# Refining a minibinder against a DUF5615 protein

An arginine closes the sequence of our target, a bacterial DUF5615 domain-containing protein. It ends a strand that pairs with a strand of an 89-residue minibinder, whose helices and loops cover the neighbouring surface. All structures and outcomes here are computed predictions rather than laboratory measurements.

Target sequence: MTLLVDNQLPLALARYLAANGWDCIHVQDIGLDAVEDRVIWQYAKERGLTIITKDEDFQLFANAQRSIPPQVVWVRLGNCRKVVLLEAFSKILPALRDMLAAGDAVIEIR

Starting binder: SRSLETDDPESRRLTLVLIALMRIAKEDREKAIILMEKYVSKLRKEGKNDSADRFMNTFVFLLYDEEEDEYNPYSDEEIKRAFEAVFNQ

Folding the sequences together gives this model.
């Protein structure tokens, strides 16, 4: 599975995930860092990607569509910054992998 | 939807110590590495090998990351207390 990190999350998160054995890119890597959420959604849908985002809109799109792909990882850590964000992900990566493999449409990180 | 919780006392301590060490690394990289190794060793002695591995891995990644990160939700006093609890027995 390939993860796509939205522009509201730092490039460092995508690089951290890639360094830890995930197939992961950031929207900057594919020139989608300044486009509307619907464009990112359609891109991910066509390619079977998982979107990692802070934006509530993507979980709303997932709920309206009621099918995967895309899957959504909704980061709800508040004002998350690099150190706090990476430590949080370091803890939950194994469980996240299991939930994505199970086909969950939306996974919240709190 | 399902959720994954990240806020617990151990995770908070790991985060606070990590912030403290990254601040030290800005001034003295070698000192920060020595302190990281000491904390990793302490975690392993406590049987917390998963936490030790994750802390070391995340520290090394952050040490070479070039993005600036000036904000954190924790006070300077919280960070100082966590550091002292680990290193100034």
């Amino acid at each position: 599975m390939t993860l796509l990190v939205d522009n509201q999350l730092p490039l460092a998160l995508a690089r951290y995930l890639a360094a830890n054995g995930w197939d992961c890119i950031h929207v900057q890597d594919i020139g989608l860092d300044a486009v509307e959420d619907r464009v990112i959604w359609q891109y991910a849908k066509e390619r079977g990607l998982t979107i990692i985002t802070k934006d509530e809109d993507f979980q709303l799109f997932a709920n309206a569509q009621r099918s995967i792909p895309p899957q959504v990882v909704w980061v709800r850590l508040g004002n998350c910054r690099k150190v706090v964000l990476l430590e949080a992900f370091s803890k939950i990566l194994p469980a996240l992998r299991d939930m994505l493999a199970a086909g969950d449409a939306v996974i919240e990180i709190r | 939807s399902r959720s994954l919780e990240t806020d617990d006392p151990e995770s908070r301590r790991l985060t606070l110590v990590l912030i403290a060490l990254m601040r030290i690394a800005k001034e003295d990289r070698e000192k920060a590495i020595i302190l990281m190794e000491k904390y990793v060793s302490k975690l392993r002695k406590e049987g917390k090998n998963d936490s030790a591995d994750r802390f070391m891995n995340t520290f090394v990644f952050l040490l070479y990351d070039e993005e600036e990160d000036e904000y954190n939700p924790y006070s300077d006093e919280e960070i100082k207390r966590a550091f002292e609890a680990v290193f100034n027995q």

Each candidate is compared with the parent sequence, the best design so far. Substitutions are always in the binder.

## The paired strand and its surroundings

With Arg2Lys and Thr6Tyr, the binder's predicted hold on the target is much weaker. Lys2 preserves arginine's contacts, including a salt bridge to target Asp104. Just past the binder's strand, Tyr6 reaches target Glu87 and Lys91 but loses threonine's contact with Ile92 and its side-chain hydrogen bond to the Arg110 backbone. A ring may fit poorly here. The parent stays.

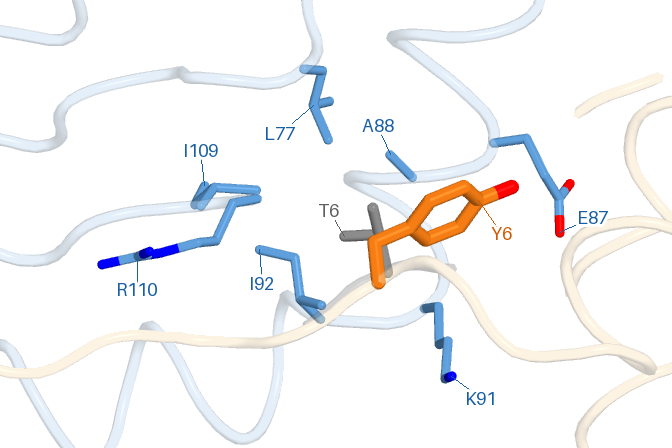
Thr6Tyr near target Ala88, Ile92 and Arg110, with the old side chain gray, the new one orange and target residues blue. Here and below, any dashes link polar atoms that lie close in one sampled model; some don't hold up in repeat predictions, and the text doesn't count them.

Versus the parent sequence, the Glu5Asp and Thr15Tyr candidate is predicted to be a far weaker binder. On the strand, Asp5 forms a salt bridge with target Arg110. In the first helix, Tyr15 lies against target Val84, Glu87 and Ala88 but gives up the hydrogen bond to Glu87. Binder Thr6 and Thr58 also lose packing, perhaps outweighing the gains. Neither substitution is kept.

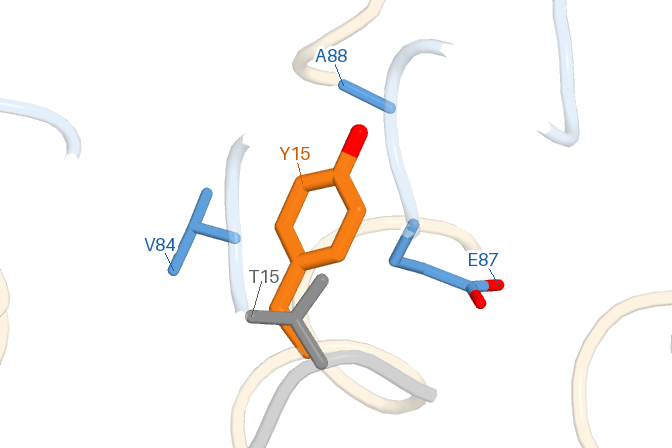
Thr15Tyr beside target Val84, Glu87 and Ala88.

Arg2Lys with Tyr71Glu is expected to leave the binder about equally potent at binding. Lys2 again mimics arginine, while Glu71, in a binder loop, gives up tyrosine's packing against target Asn79 and Arg81. That packing seems dispensable here, but a tie leaves the parent in place.

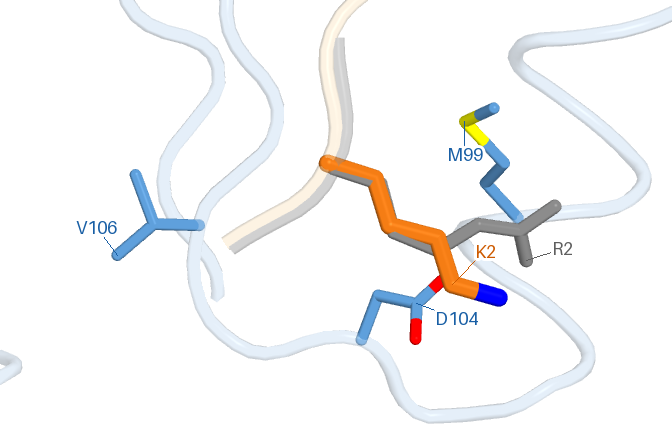
Arg2Lys beside target Met99, Asp104 and Val106.

## The target's helices and basic loop

In the Glu67Ile and Asp69His candidate, the modelled hold is weaker. The binder's original loop residues both hydrogen-bond with target Lys82, and Asp69 also touches target Arg81. Neither replacement keeps a steady contact, suggesting that acids suit this positively charged patch. Both substitutions are dropped.

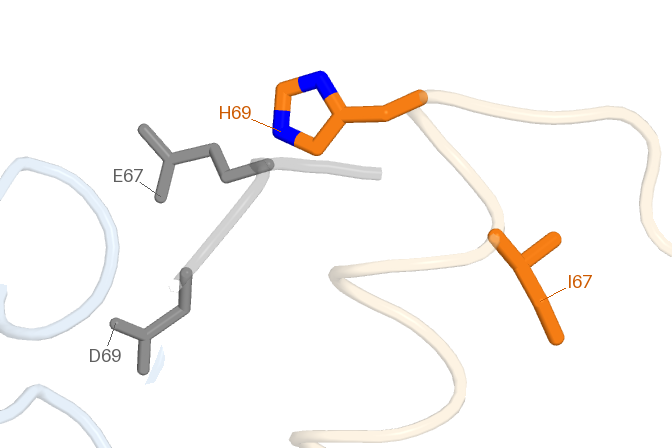
Glu67Ile and Asp69His, with the old binder laid onto the new pose.

Against the parent, the Thr15Ser and Thr58Ile candidate is predicted to be the stronger binder. Ser15 only grazes the target. In the binder's third helix, Ile58 trades a hydrogen bond to target Tyr16 for broader packing across Tyr16, Leu86, Glu87 and Ser90, plausibly suiting this partly hydrophobic surface. Binder Ser11 also gains hydrogen bonds to target Glu87 and Lys91. Both substitutions enter the parent sequence.

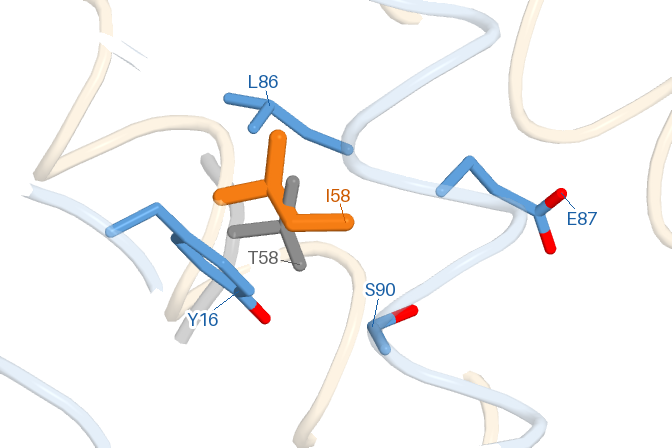
Thr58Ile among target Tyr16, Leu86, Glu87 and Ser90.

Arg54Ala with Tyr71Leu is expected to make binding less potent. In the new parent, third-helix Arg54 forms a salt bridge with target Glu87, hydrogen-bonds to Ser90 and rests against Lys91. Alanine merely brushes Ser90. Binder position 71 has little contact before or after, so losing arginine's reach is the likelier cause. The parent stays.

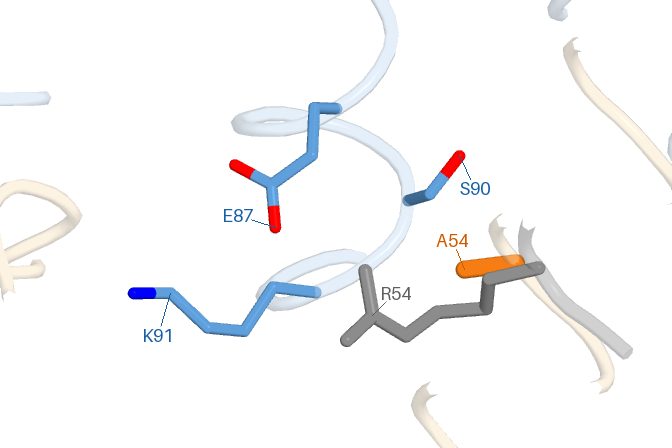
Arg54Ala near target Glu87, Ser90 and Lys91.

With Arg2Lys and Phe61Tyr, the computed hold is weaker. Lys2 retains the strand contacts. In the third helix, Tyr61 keeps phenylalanine's packing against target Ala12, Arg15, Tyr16 and Leu86 and adds a hydrogen bond to the Ala12 backbone. These contacts do not explain the decline, and the pair is set aside.

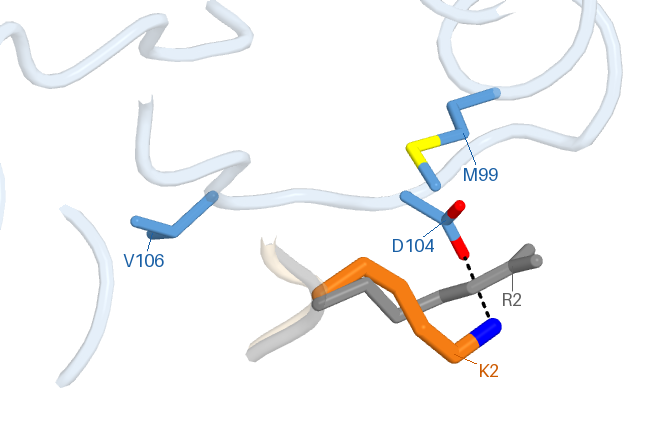
Arg2Lys with target Met99, Asp104 and Val106.

Versus the parent, the Arg2Lys and Pro73Asp candidate is modelled as the stronger binder. Contacts at binder position 2 are unchanged. Where proline only leaned on target Arg81, Asp73 hydrogen-bonds to its backbone and also touches Cys80 and Val84. Binder Tyr71 and Asn72 gain hydrogen bonds to that arginine too, so removing proline may let the loop settle closer. Both substitutions are carried forward.

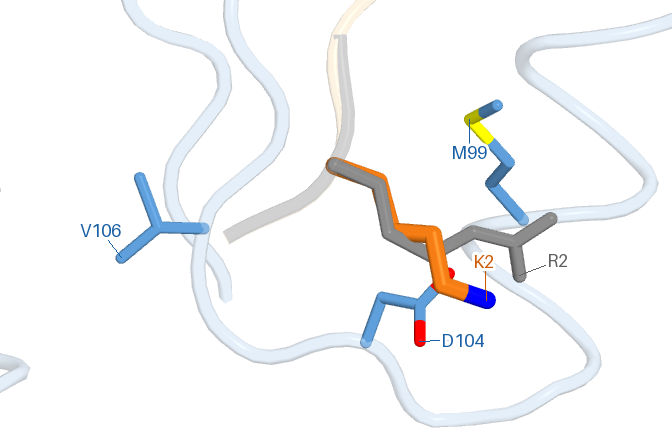
Arg2Lys facing target Met99, Asp104 and Val106.

## The strand's flank and the surface around target Glu87

Leu4Tyr with Asp8Asn is predicted to leave binding about as potent as before. On the binder's strand, Leu4 nestles among target Ile92, Ala95, Leu96, Met99, Ile107 and Ile109; tyrosine keeps only Met99. In the following loop, Asn8 loses the salt bridge to target Lys91. The surviving backbone pairing may explain this surprising tolerance. The parent is retained.

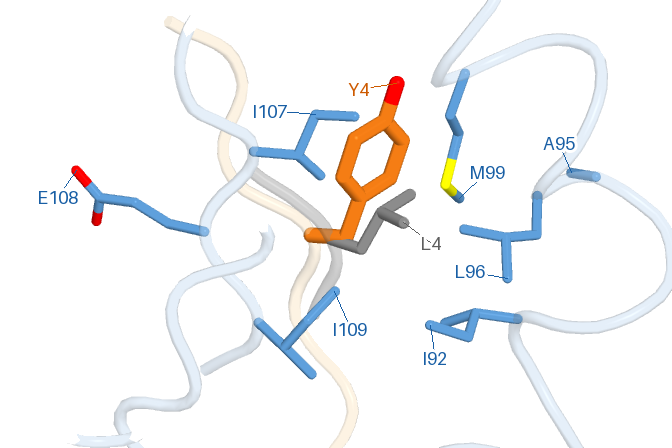
Leu4Tyr near target Ile92, Leu96, Met99 and Ile107.

In the Ser15His and Asp73Trp candidate, the predicted hold is essentially unchanged. His15 gains packing against target Val83, Val84 and Glu87, plus a hydrogen bond to Glu87. Trp73 meets the same valines but loses the hydrogen bond to target Arg81, and binder Arg54 loses its salt bridge. Gains and losses may cancel, and neither substitution is adopted.

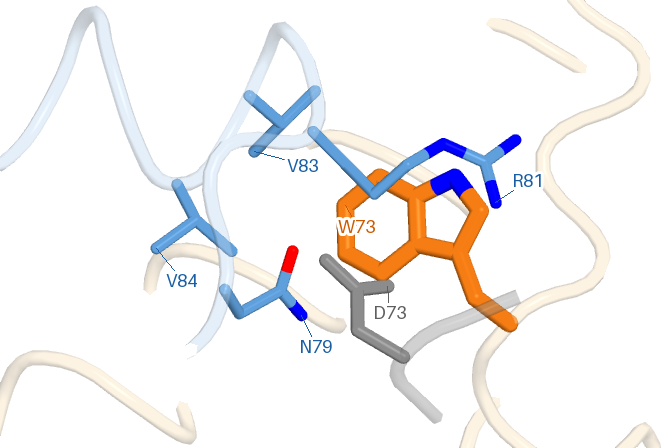
Asp73Trp near target Arg81, Val83 and Val84, with the old binder laid onto the new pose.

Compared with the parent, the Ser11Glu and Arg54Gln candidate is computed to be a much weaker binder. Glu11 replaces serine's hydrogen bonds to target Glu87 and Lys91 with a negative charge beside Glu87. Gln54 still touches target Ser90 but loses arginine's salt bridge and hydrogen bond. Together they probably turn attraction into repulsion, and both are discarded.

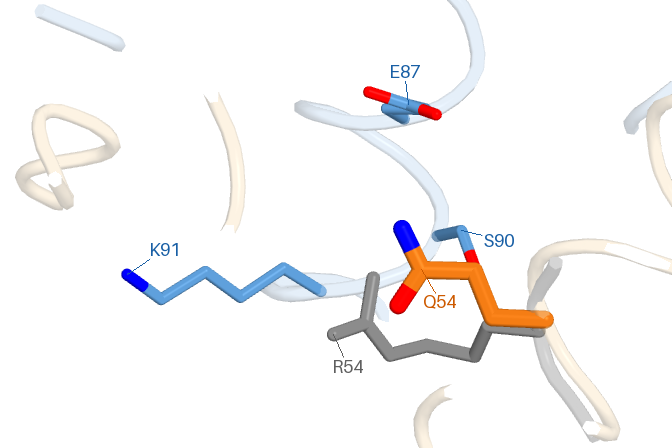
Arg54Gln near target Glu87, Ser90 and Lys91.

Leu14Phe with Asn72Asp is expected to make binding more potent. In the first helix, Phe14 rests against target Glu87, which leucine scarcely reached. In the loop, Asp72 turns a hydrogen bond with target Arg81 into a salt bridge. Added packing, charge pairing or both could be responsible, and the pair joins the parent sequence.

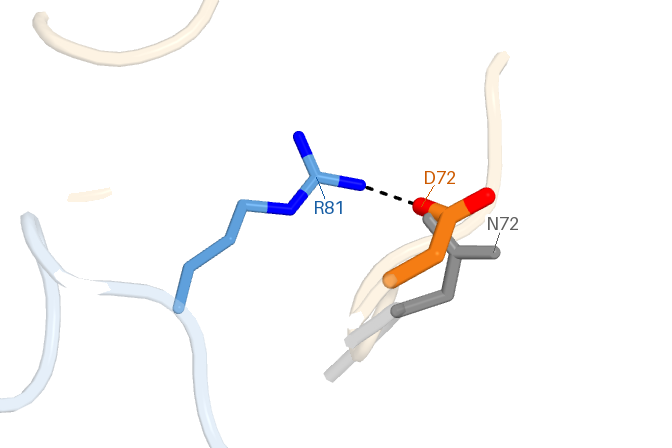
Asn72Asp beside target Arg81.

## The binder's third helix, loops and strand

With Arg54Ser and Ile58Gln, the modelled hold is far weaker. Ser54 keeps a hydrogen bond to target Ser90 but loses the salt bridge to Glu87. Gln58 still meets target Tyr16 and Leu86 and adds a hydrogen bond to Ser90. Lost charge and an amide against a hydrophobic surface could both be costly. The parent stays.

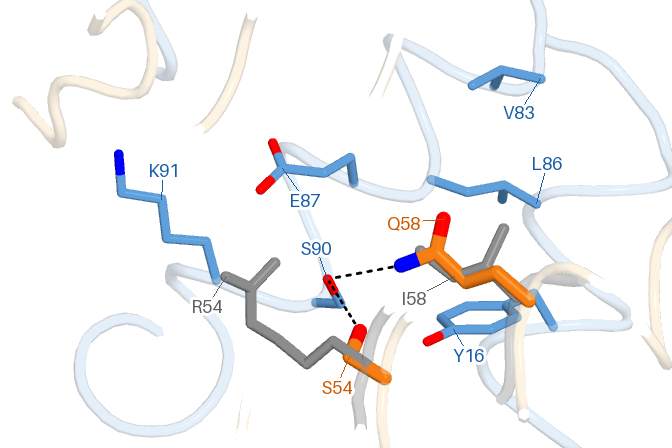
Arg54Ser and Ile58Gln among target Tyr16, Leu86, Glu87 and Ser90.

Versus the parent, the Glu68Gln and Tyr71His candidate is predicted to be the weaker binder. Loop position 68 only skims target Lys82 either way. His71 shifts from target Asn79 and Cys80 to Cys80 and Arg81, while binder Asp72 loses its salt bridge to that arginine, a possible indirect cost. Neither substitution is kept.

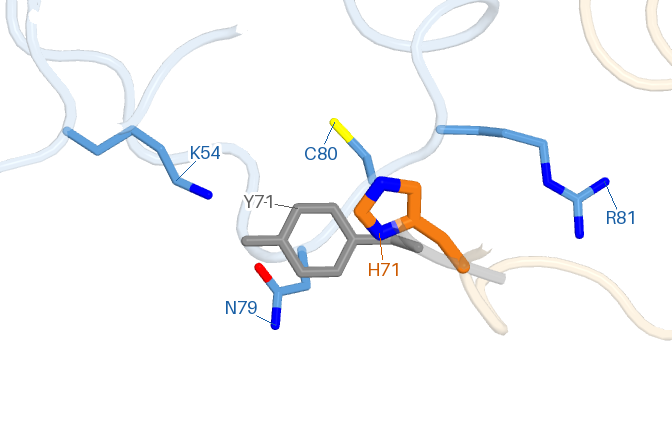
Tyr71His near target Lys54, Asn79, Cys80 and Arg81.

Ile58Trp with Asp65Trp is expected to make binding far less potent. In the parent, Ile58 sits against target Tyr16 and Leu86, and loop residue Asp65 forms a salt bridge with target Lys82. The candidate cannot be placed reliably on the target, so crowding and lost charge pairing remain guesses. It is set aside.

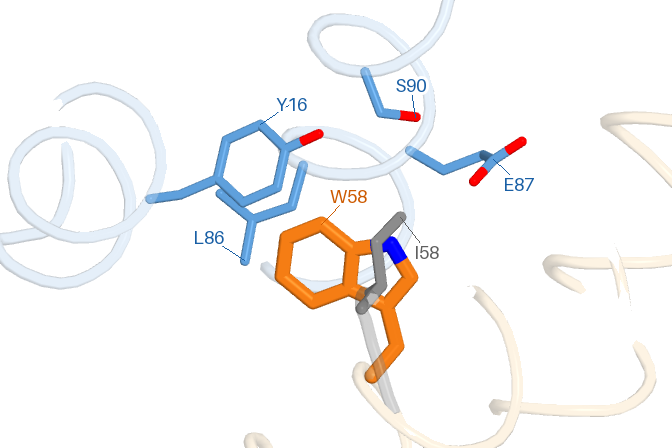
Ile58Trp with target Tyr16, Leu86, Glu87 and Ser90.

In the Lys2Tyr and Thr6Phe candidate, the computed hold is much weaker. Tyr2 preserves strand pairing but forfeits the salt bridge to target Asp104. Phe6 gains packing against target Lys91, Ile92 and Ile109 yet, like tyrosine earlier, loses threonine's side-chain hydrogen bond to the Arg110 backbone. Added hydrophobic contact apparently does not repay these losses, and the parent stands.

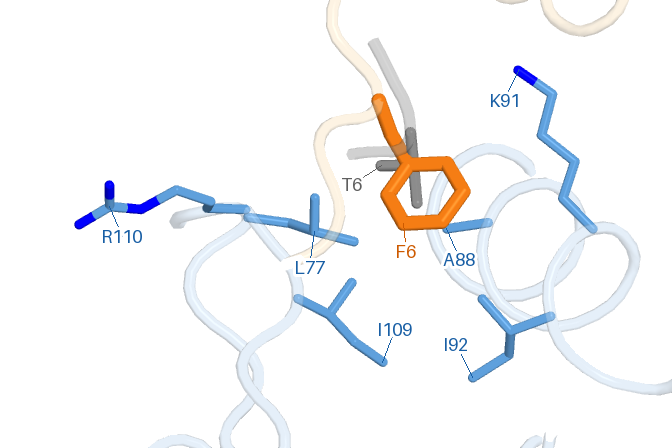
Thr6Phe among target Ala88, Lys91, Ile92, Ile109 and Arg110.

## The interface as a whole

The best design carries Arg2Lys, Leu14Phe, Thr15Ser, Thr58Ile, Asn72Asp and Pro73Asp, and is predicted to bind far better than the starting binder, with a confidently modelled interface.

Final binder: SKSLETDDPESRRFSLVLIALMRIAKEDREKAIILMEKYVSKLRKEGKNDSADRFMNIFVFLLYDEEEDEYDDYSDEEIKRAFEAVFNQ

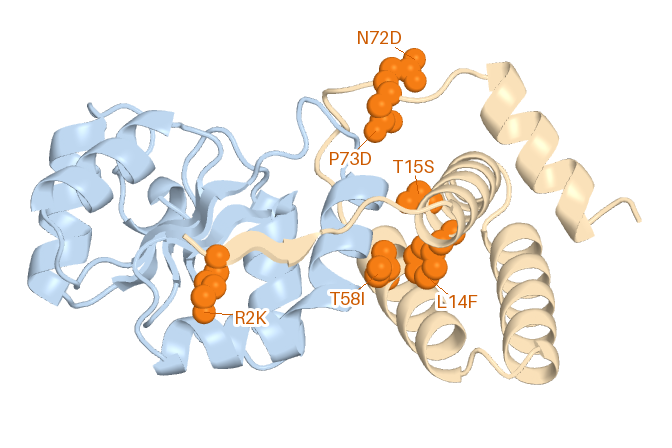
The final complex, with the target pale blue, the binder pale orange and side chains that differ from the start as orange spheres.

Because substitutions come in pairs, preferences at single positions are inferences. Along the binder's strand, the predictions favor intact backbone pairing, lysine or arginine at position 2 facing target Asp104, and threonine over an aromatic ring at position 6. Binder positions 4 and 8 appear more tolerant.

In the binder's helices, they favor Ser11, Phe14 and Arg54 around target Glu87, with serine or histidine at binder position 15. Against target Tyr16 and Leu86, they favor a medium-sized hydrophobic residue such as isoleucine at binder position 58 and phenylalanine at 61. In the loop after the third helix, they favor acids at binder positions 65, 67, 69, 72 and 73, facing target Arg81 and Lys82, although 73 also accepts tryptophan alongside His15.

The predictions argue against placing a negative charge beside target Glu87, shortening binder Arg54, putting a polar or very bulky residue at binder position 58, and stripping the acids that contact target Lys82.